A nanobody against a beta-propeller repeat protein

The target was a PQQ-binding-like beta-propeller repeat protein from Nonomuraea wenchangensis, or possibly one domain of it.

Target sequence: MDVATGKSRWRSPVEALSSPLTVAGGTVYLGGYSGRLDALDAATGRPRRSFHDRDEAILQQVVAGGMIYLRNRSDYWLYAIDAAGGNLQWRLRTSFLPRSLVVSEGMVYMITRGKVVAVTA

The starting binder was a nanobody of 119 residues: QVQLVESGGGLVQAGGSLRLSCGASGTSGRIDSFGWYRQASGKQRELVASIDSEGNAEYADSVKGRFTISRDNAKNTVYLQMNSLKPEDTAVYYCKAFIKRNEIEYPYWGQGTQVTVSS

The site centered on a target strand running from Q89 to R93, with L88 in the preceding loop and W77 nearby. The binder met it mainly through CDR3. Both chains are numbered sequentially, without an antibody numbering scheme. All structures and effects on binding were computed, and none has been tested experimentally. Each mutant was built on the working design, the best one so far, and compared with it.

1. The first mutant combined F98W and E105V in CDR3. Binder F98 lay against target L88 and R91, while E105 touched W77 and held R91 through both a salt bridge and a backbone hydrogen bond. So, this variant versus the working design: predicted binding was far weaker. No reliable pose emerged. Valine could not keep the salt bridge, and tryptophan may have been too bulky.

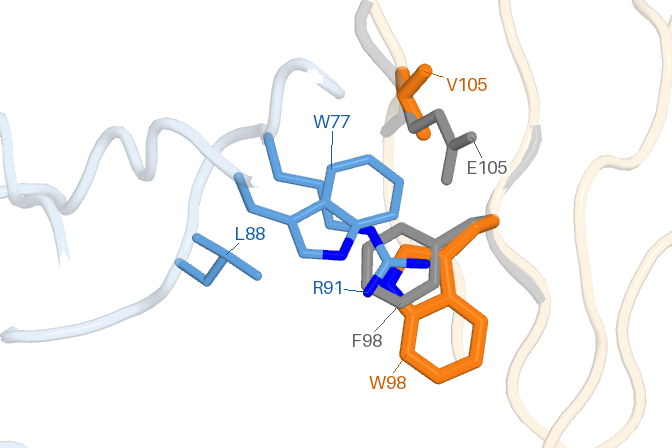
F98W and E105V, overlaid on the earlier pose near target W77, L88 and R91, with old side chains gray, new ones orange and target residues blue. Dashes in these pictures mark polar contacts in a single prediction; the text counts only contacts that most of the models share.

2. Next came D32E, where the CDR1 aspartate only grazed target R91, and F98L, at the ring against L88 and R91. There was reason to expect weaker binding from this pair. The model could not place the mutant with confidence. Leucine perhaps lacked the flat face that suits packing against arginine.

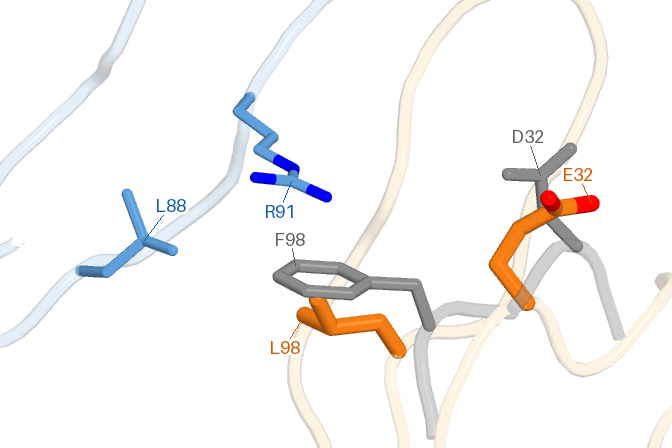
F98L and D32E with target L88 and R91.

3. D32T altered the same marginal contact, and P107I replaced a CDR3 proline resting on target L88 and Q89. Bearing these substitutions, the binder was predicted to bind less strongly. Its position was uncertain. Proline restricts the backbone, so its loss may have loosened the loop.

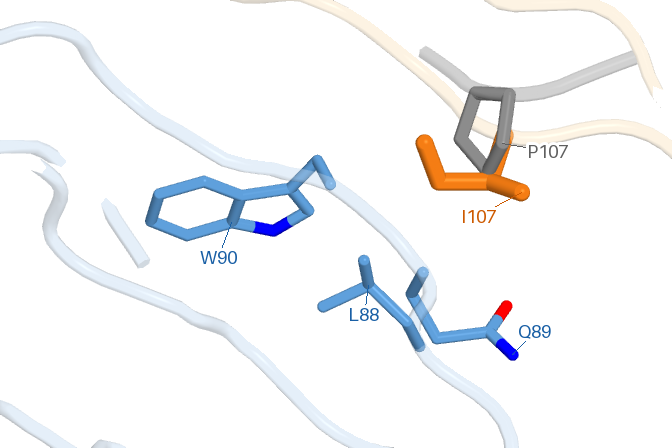
P107I with target L88, Q89 and W90.

4. F98E put an acid in place of the ring on target L88 and R91, and E103W enlarged a CDR3 residue that brushed R91, L92 and R93. This variant lost a great deal of predicted affinity and had no dependable pose. Glutamate might pair with arginine, but it was probably a poor neighbor for L88.

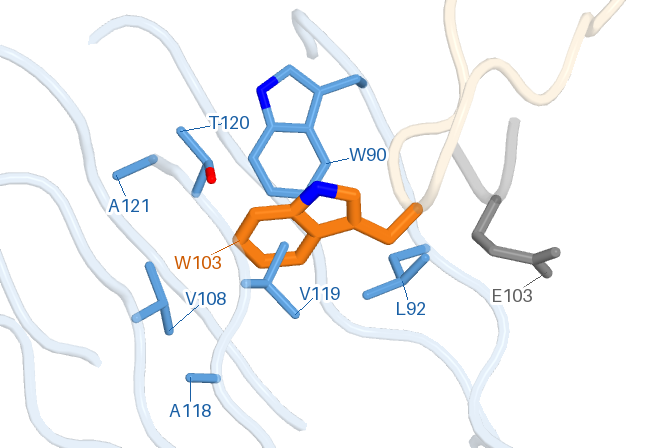
E103W, overlaid on the earlier pose near target W90, L92 and A118 to A121.

5. F98L returned alongside Y106D, changing the ring on target L88 and R91 and the CDR3 tyrosine on target W90. In predicted binding, the pair fell far short of the working design. No convincing complex formed in the model. Removing both aromatic rings probably cost too much packing surface.

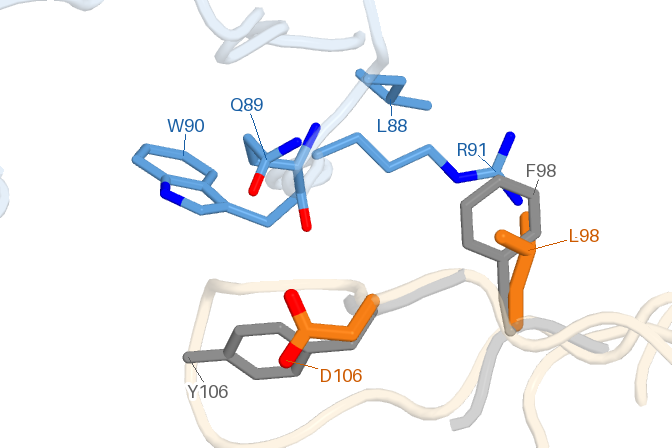
F98L and Y106D, overlaid on the earlier pose near target L88 to R91.

6. S33V replaced a CDR1 serine hydrogen-bonded to target R91, and Y106R replaced the tyrosine on W90. Compared with the working design, the mutant was predicted to bind more weakly. Its pose was unresolved. Valine had no hydroxyl to offer, and arginine may have been unwelcome on an already basic strand.

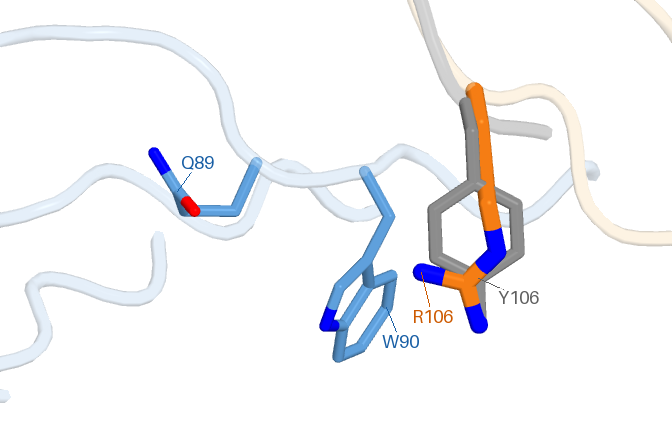
Y106R with target Q89 and W90.

7. S33D and E105Q changed two binder partners of target R91, its hydrogen-bonding serine and its salt-bridging glutamate. Much weaker binding was expected from the result, and no trustworthy pose was found. Apparently an acid at 33 could not make up for neutralizing 105, though either substitution could have done harm.

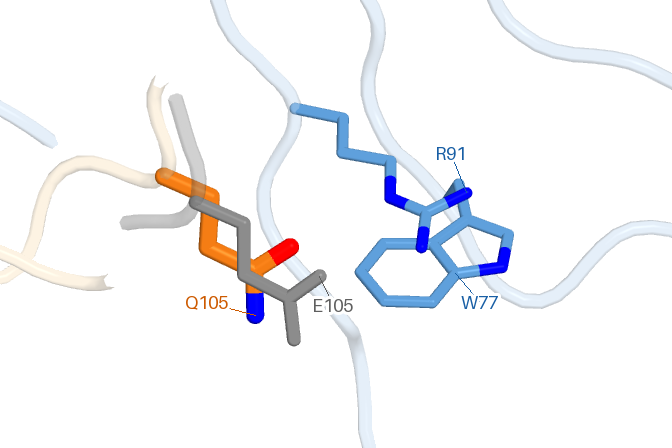
E105Q, overlaid on the earlier pose near target W77 and R91.

8. I104A and P107G trimmed two CDR3 residues, one lying on target W90 and the other on L88 and Q89. With these substitutions, the binder bound far less strongly in the prediction. It settled into no clear pose. Smaller side chains and a more flexible backbone were plausible causes.

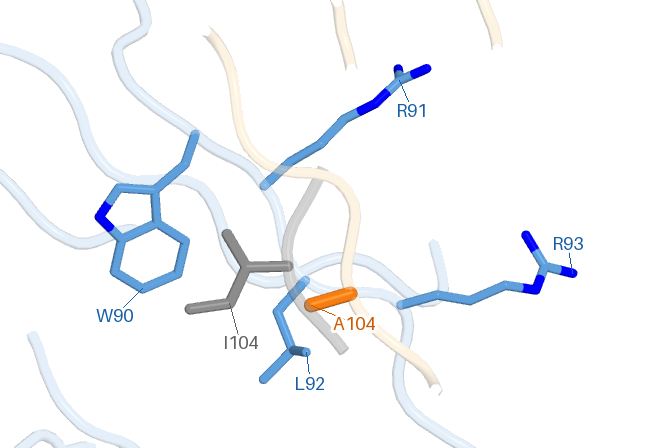
I104A with target W90 to R93.

9. E105D shortened the acid that met target W77 and R91, and Y106N changed its neighbor on W90. The variant lost much of its computed affinity and could not be reliably positioned. Keeping the charge was not enough here, perhaps because aspartate had too little reach or because the tyrosine ring was gone.

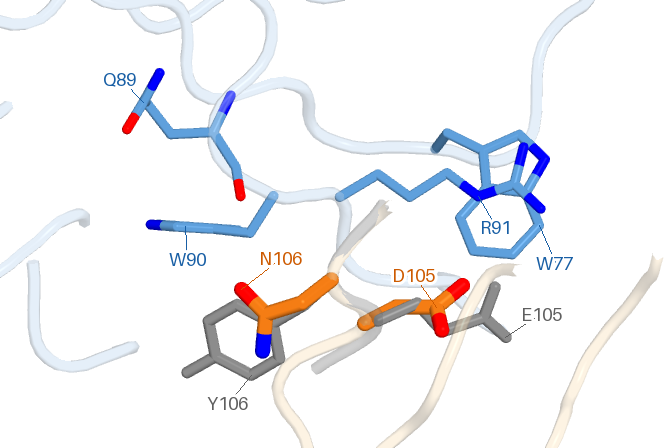
E105D and Y106N, overlaid on the earlier pose near target W77, Q89, W90 and R91.

10. I99V changed a CDR3 residue with no lasting target contact, and I104K replaced the isoleucine on target W90. This pair far outperformed the working design in predicted binding, and both substitutions were carried forward. K104 still lay on W90 and added hydrogen bonds to the backbone of target T120 and A121. V99 made no steady contact. Lysine probably helped by covering the indole with its carbon chain while its amine reached polar partners, although the two substitutions were never separated.

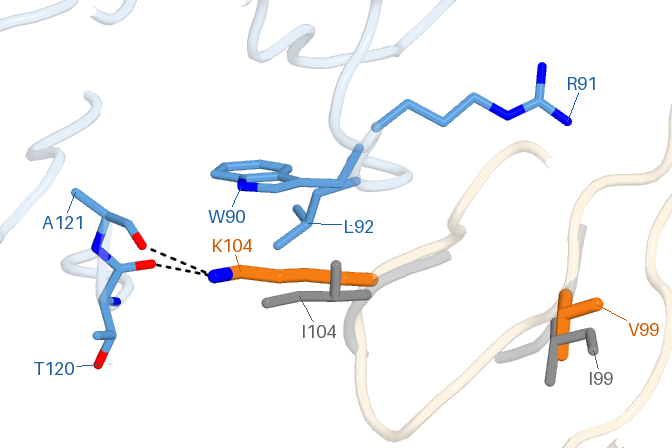
I104K and I99V with target W90, R91, L92, T120 and A121.

11. E58R reversed a CDR2 charge that skimmed target R54, and P107L replaced the proline on L88 and Q89. Relative to the working design, modeled binding was weaker. R58 had no steady contact, while L107 touched L88 and made a backbone hydrogen bond to Q89. Elsewhere, binder S33 lost its bond to R91, and binder K96 lost a salt bridge to target D53. Repulsion from R54 or a reshaped CDR3 may have shifted the binder.

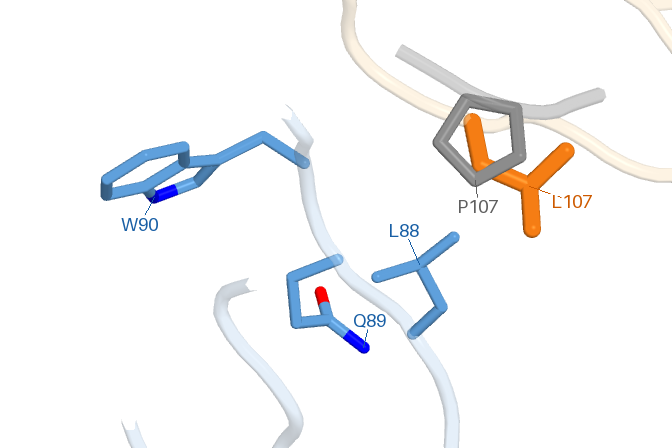
P107L with target L88, Q89 and W90.

12. S33E replaced the serine bonded to target R91, and K96R replaced the lysine at the base of CDR3 that paired with target D53. There was reason to expect stronger binding, and this mutant became the working design. E33 formed a salt bridge with R91, R96 kept the one with D53, and the unchanged binder E58 gained one with target R54. Better charge matching across the site was the likely reason, with the credit undivided between the substitutions.

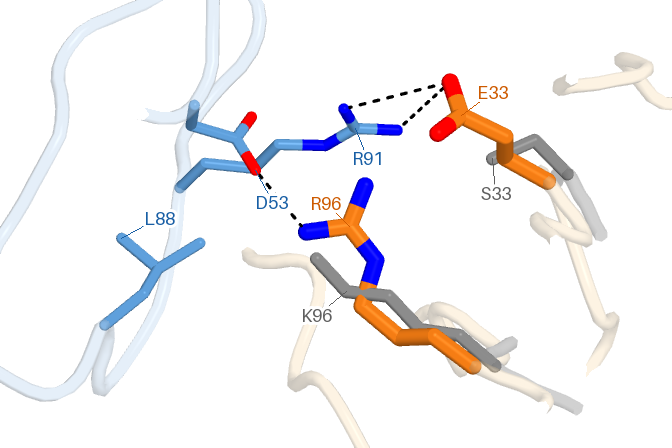
K96R and S33E with target D53, L88 and R91.

13. I31V in CDR1 and S53K in CDR2 changed residues that had no regular contact with the target. Bearing them, the binder was predicted to bind with about the same strength, and they were not kept. Neither new side chain engaged the target, which presumably explained the tolerance.

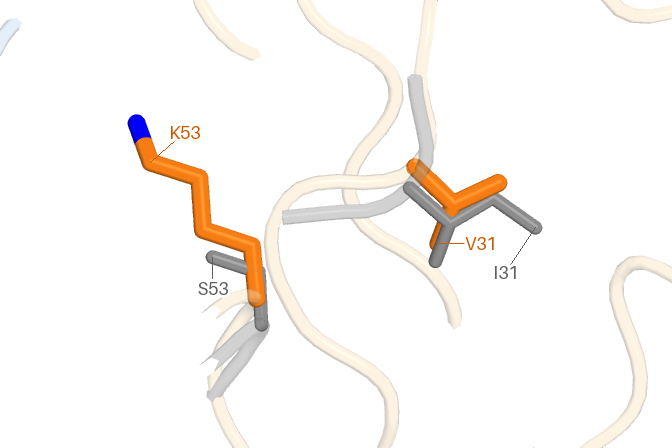
I31V and S53K, with no target residue close enough to draw.

14. E54G removed a CDR2 side chain with no steady contact, and E103D shortened the acid brushing target R91, L92 and R93. The variant roughly kept its predicted affinity, and the working design stayed. G54 remained out of contact, and D103 only grazed R91 and L92. Both positions seemed peripheral.

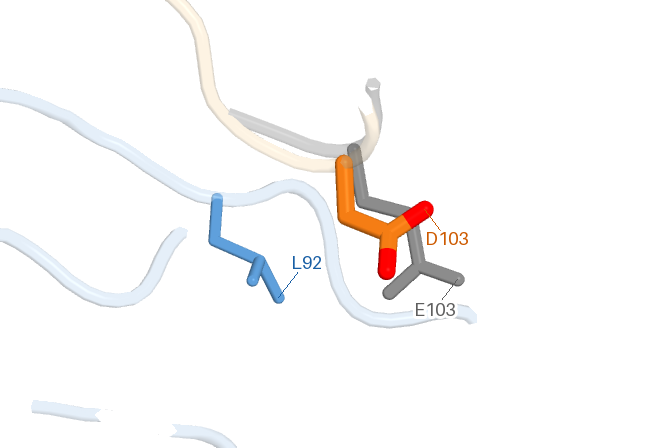
E103D with target L92.

15. F98L and Y106T replaced the ring on target L88 and R91 and the ring on W90. The pair badly underperformed the working design in predicted binding, with no credible pose. As in mutant 5, losing both aromatics looked costly, even with the added polar contacts.

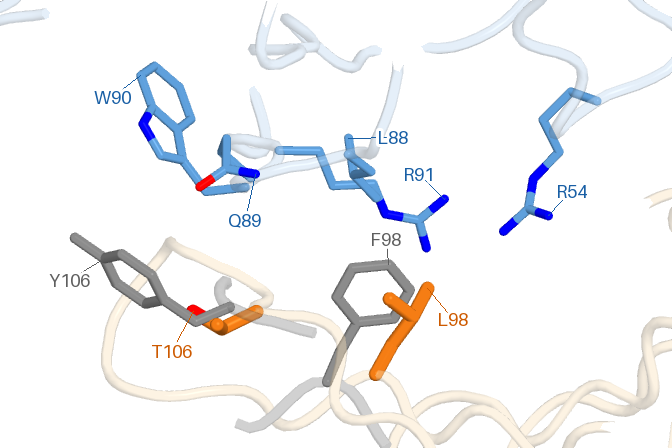
F98L and Y106T with target R54 and L88 to R91.

16. F98Y added a hydroxyl to the ring on target L88 and R91, and E103D again shortened the peripheral acid. Against the working design, predicted binding was weaker. Y98 kept both neighbors, and D103 lay against L92, so the contacts did not explain the loss. Since E103D had been tolerated in mutant 14, suspicion fell on the hydroxyl.

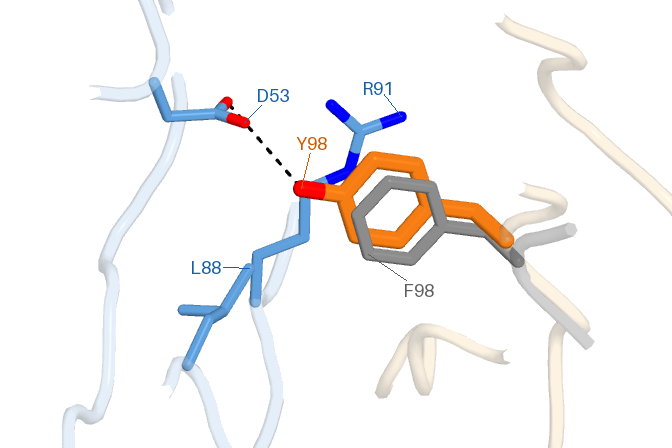
F98Y with target D53, L88 and R91.

17. E105K reversed the charge that met target W77 and R91, and Y106N replaced the tyrosine on W90. The mutant was expected to bind far more weakly and yielded no firm pose. Lysine probably repelled R91, while asparagine offered W90 little surface.

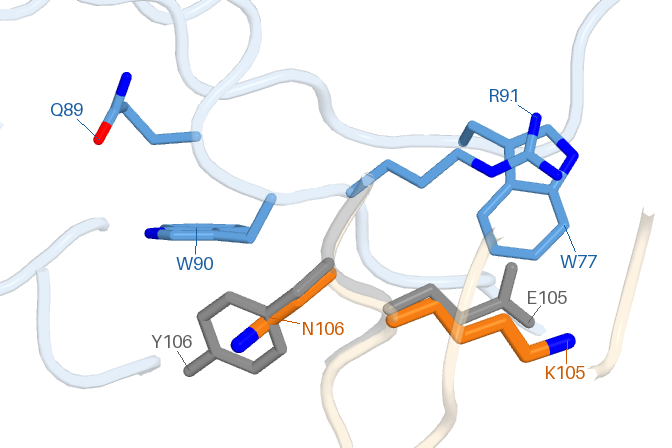
E105K and Y106N, overlaid on the site at target W77, Q89, W90 and R91.

18. F98Y, at the contact with target L88 and R91, was now paired with Y106D, at the contact with W90. With these substitutions, the binder was predicted to bind less strongly. Y98 retained its packing, but D106 made only glancing contact with Q89 and W90. Lost cover on W90 likely contributed, possibly along with the hydroxyl at 98.

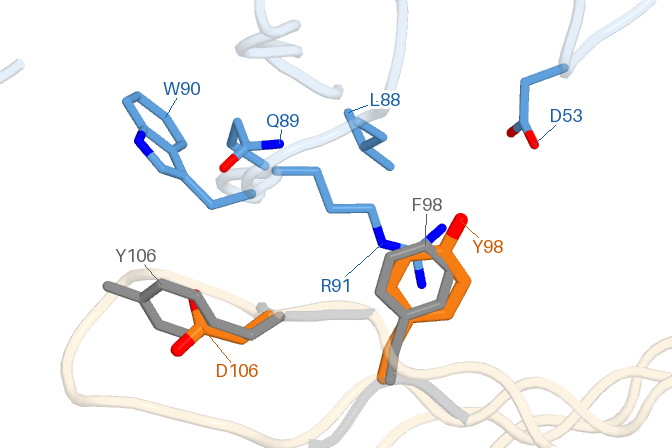
F98Y and Y106D with target D53 and L88 to R91.

19. K104L replaced the lysine that lay on target W90 and bonded to the T120 backbone. E105L replaced the glutamate on W77 and R91. This variant suffered a large loss of predicted affinity. L104 touched W90 and L92, and L105 kept both its packing and its backbone bond to R91. The T120 bond and the salt bridge were gone, however, suggesting that hydrophobic contact could not stand in for them.

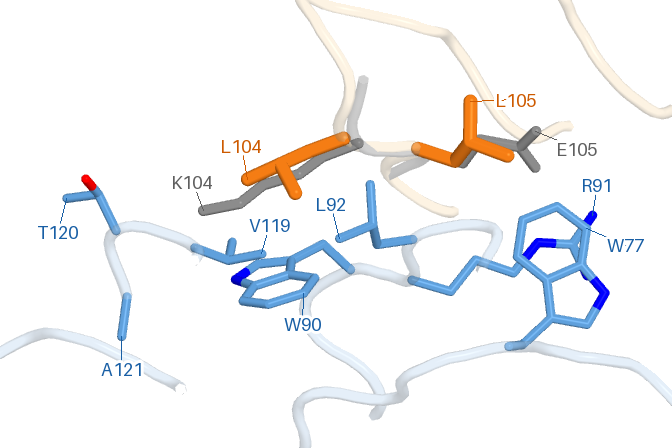
K104L and E105L with target W77, W90, R91, L92 and V119 to A121.

The best design overall was mutant 12, carrying S33E, K96R, I99V and I104K. It was predicted to bind far better than the start, with moderate confidence in the modeled interface.

Final sequence: QVQLVESGGGLVQAGGSLRLSCGASGTSGRIDEFGWYRQASGKQRELVASIDSEGNAEYADSVKGRFTISRDNAKNTVYLQMNSLKPEDTAVYYCRAFVKRNEKEYPYWGQGTQVTVSS

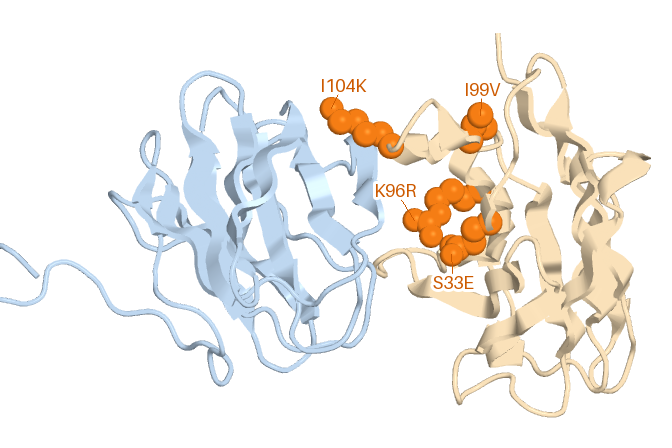
The final complex, with the target pale blue, the binder pale orange and side chains that differ from the start as orange spheres.

What did this target want? Every mutant carried two substitutions, so preferences at single positions remained inferences. The predictions favored surrounding target R91 with binder glutamates at 33 and 105 and a phenylalanine at 98, which also covered L88. E105 additionally touched W77 and paired with the strand backbone. Target W90 was best served by tyrosine at 106 and lysine at 104, whose amine could reach the T120 backbone, while proline at 107 suited L88 and Q89. In the neighboring target loop, D53 took a salt bridge from binder R96 and a hydrogen bond from framework Y37, and R54 paired with binder E58.

Binder positions 31, 53 and 54 tolerated the changes tried, as did 103 when it stayed acidic. The predictions argued against replacing F98, E105, Y106 or P107, even with close relatives at 98 and 105, against placing positive charges opposite the target's arginines, and against trading the charged side chains at 104 and 105 for purely hydrophobic ones.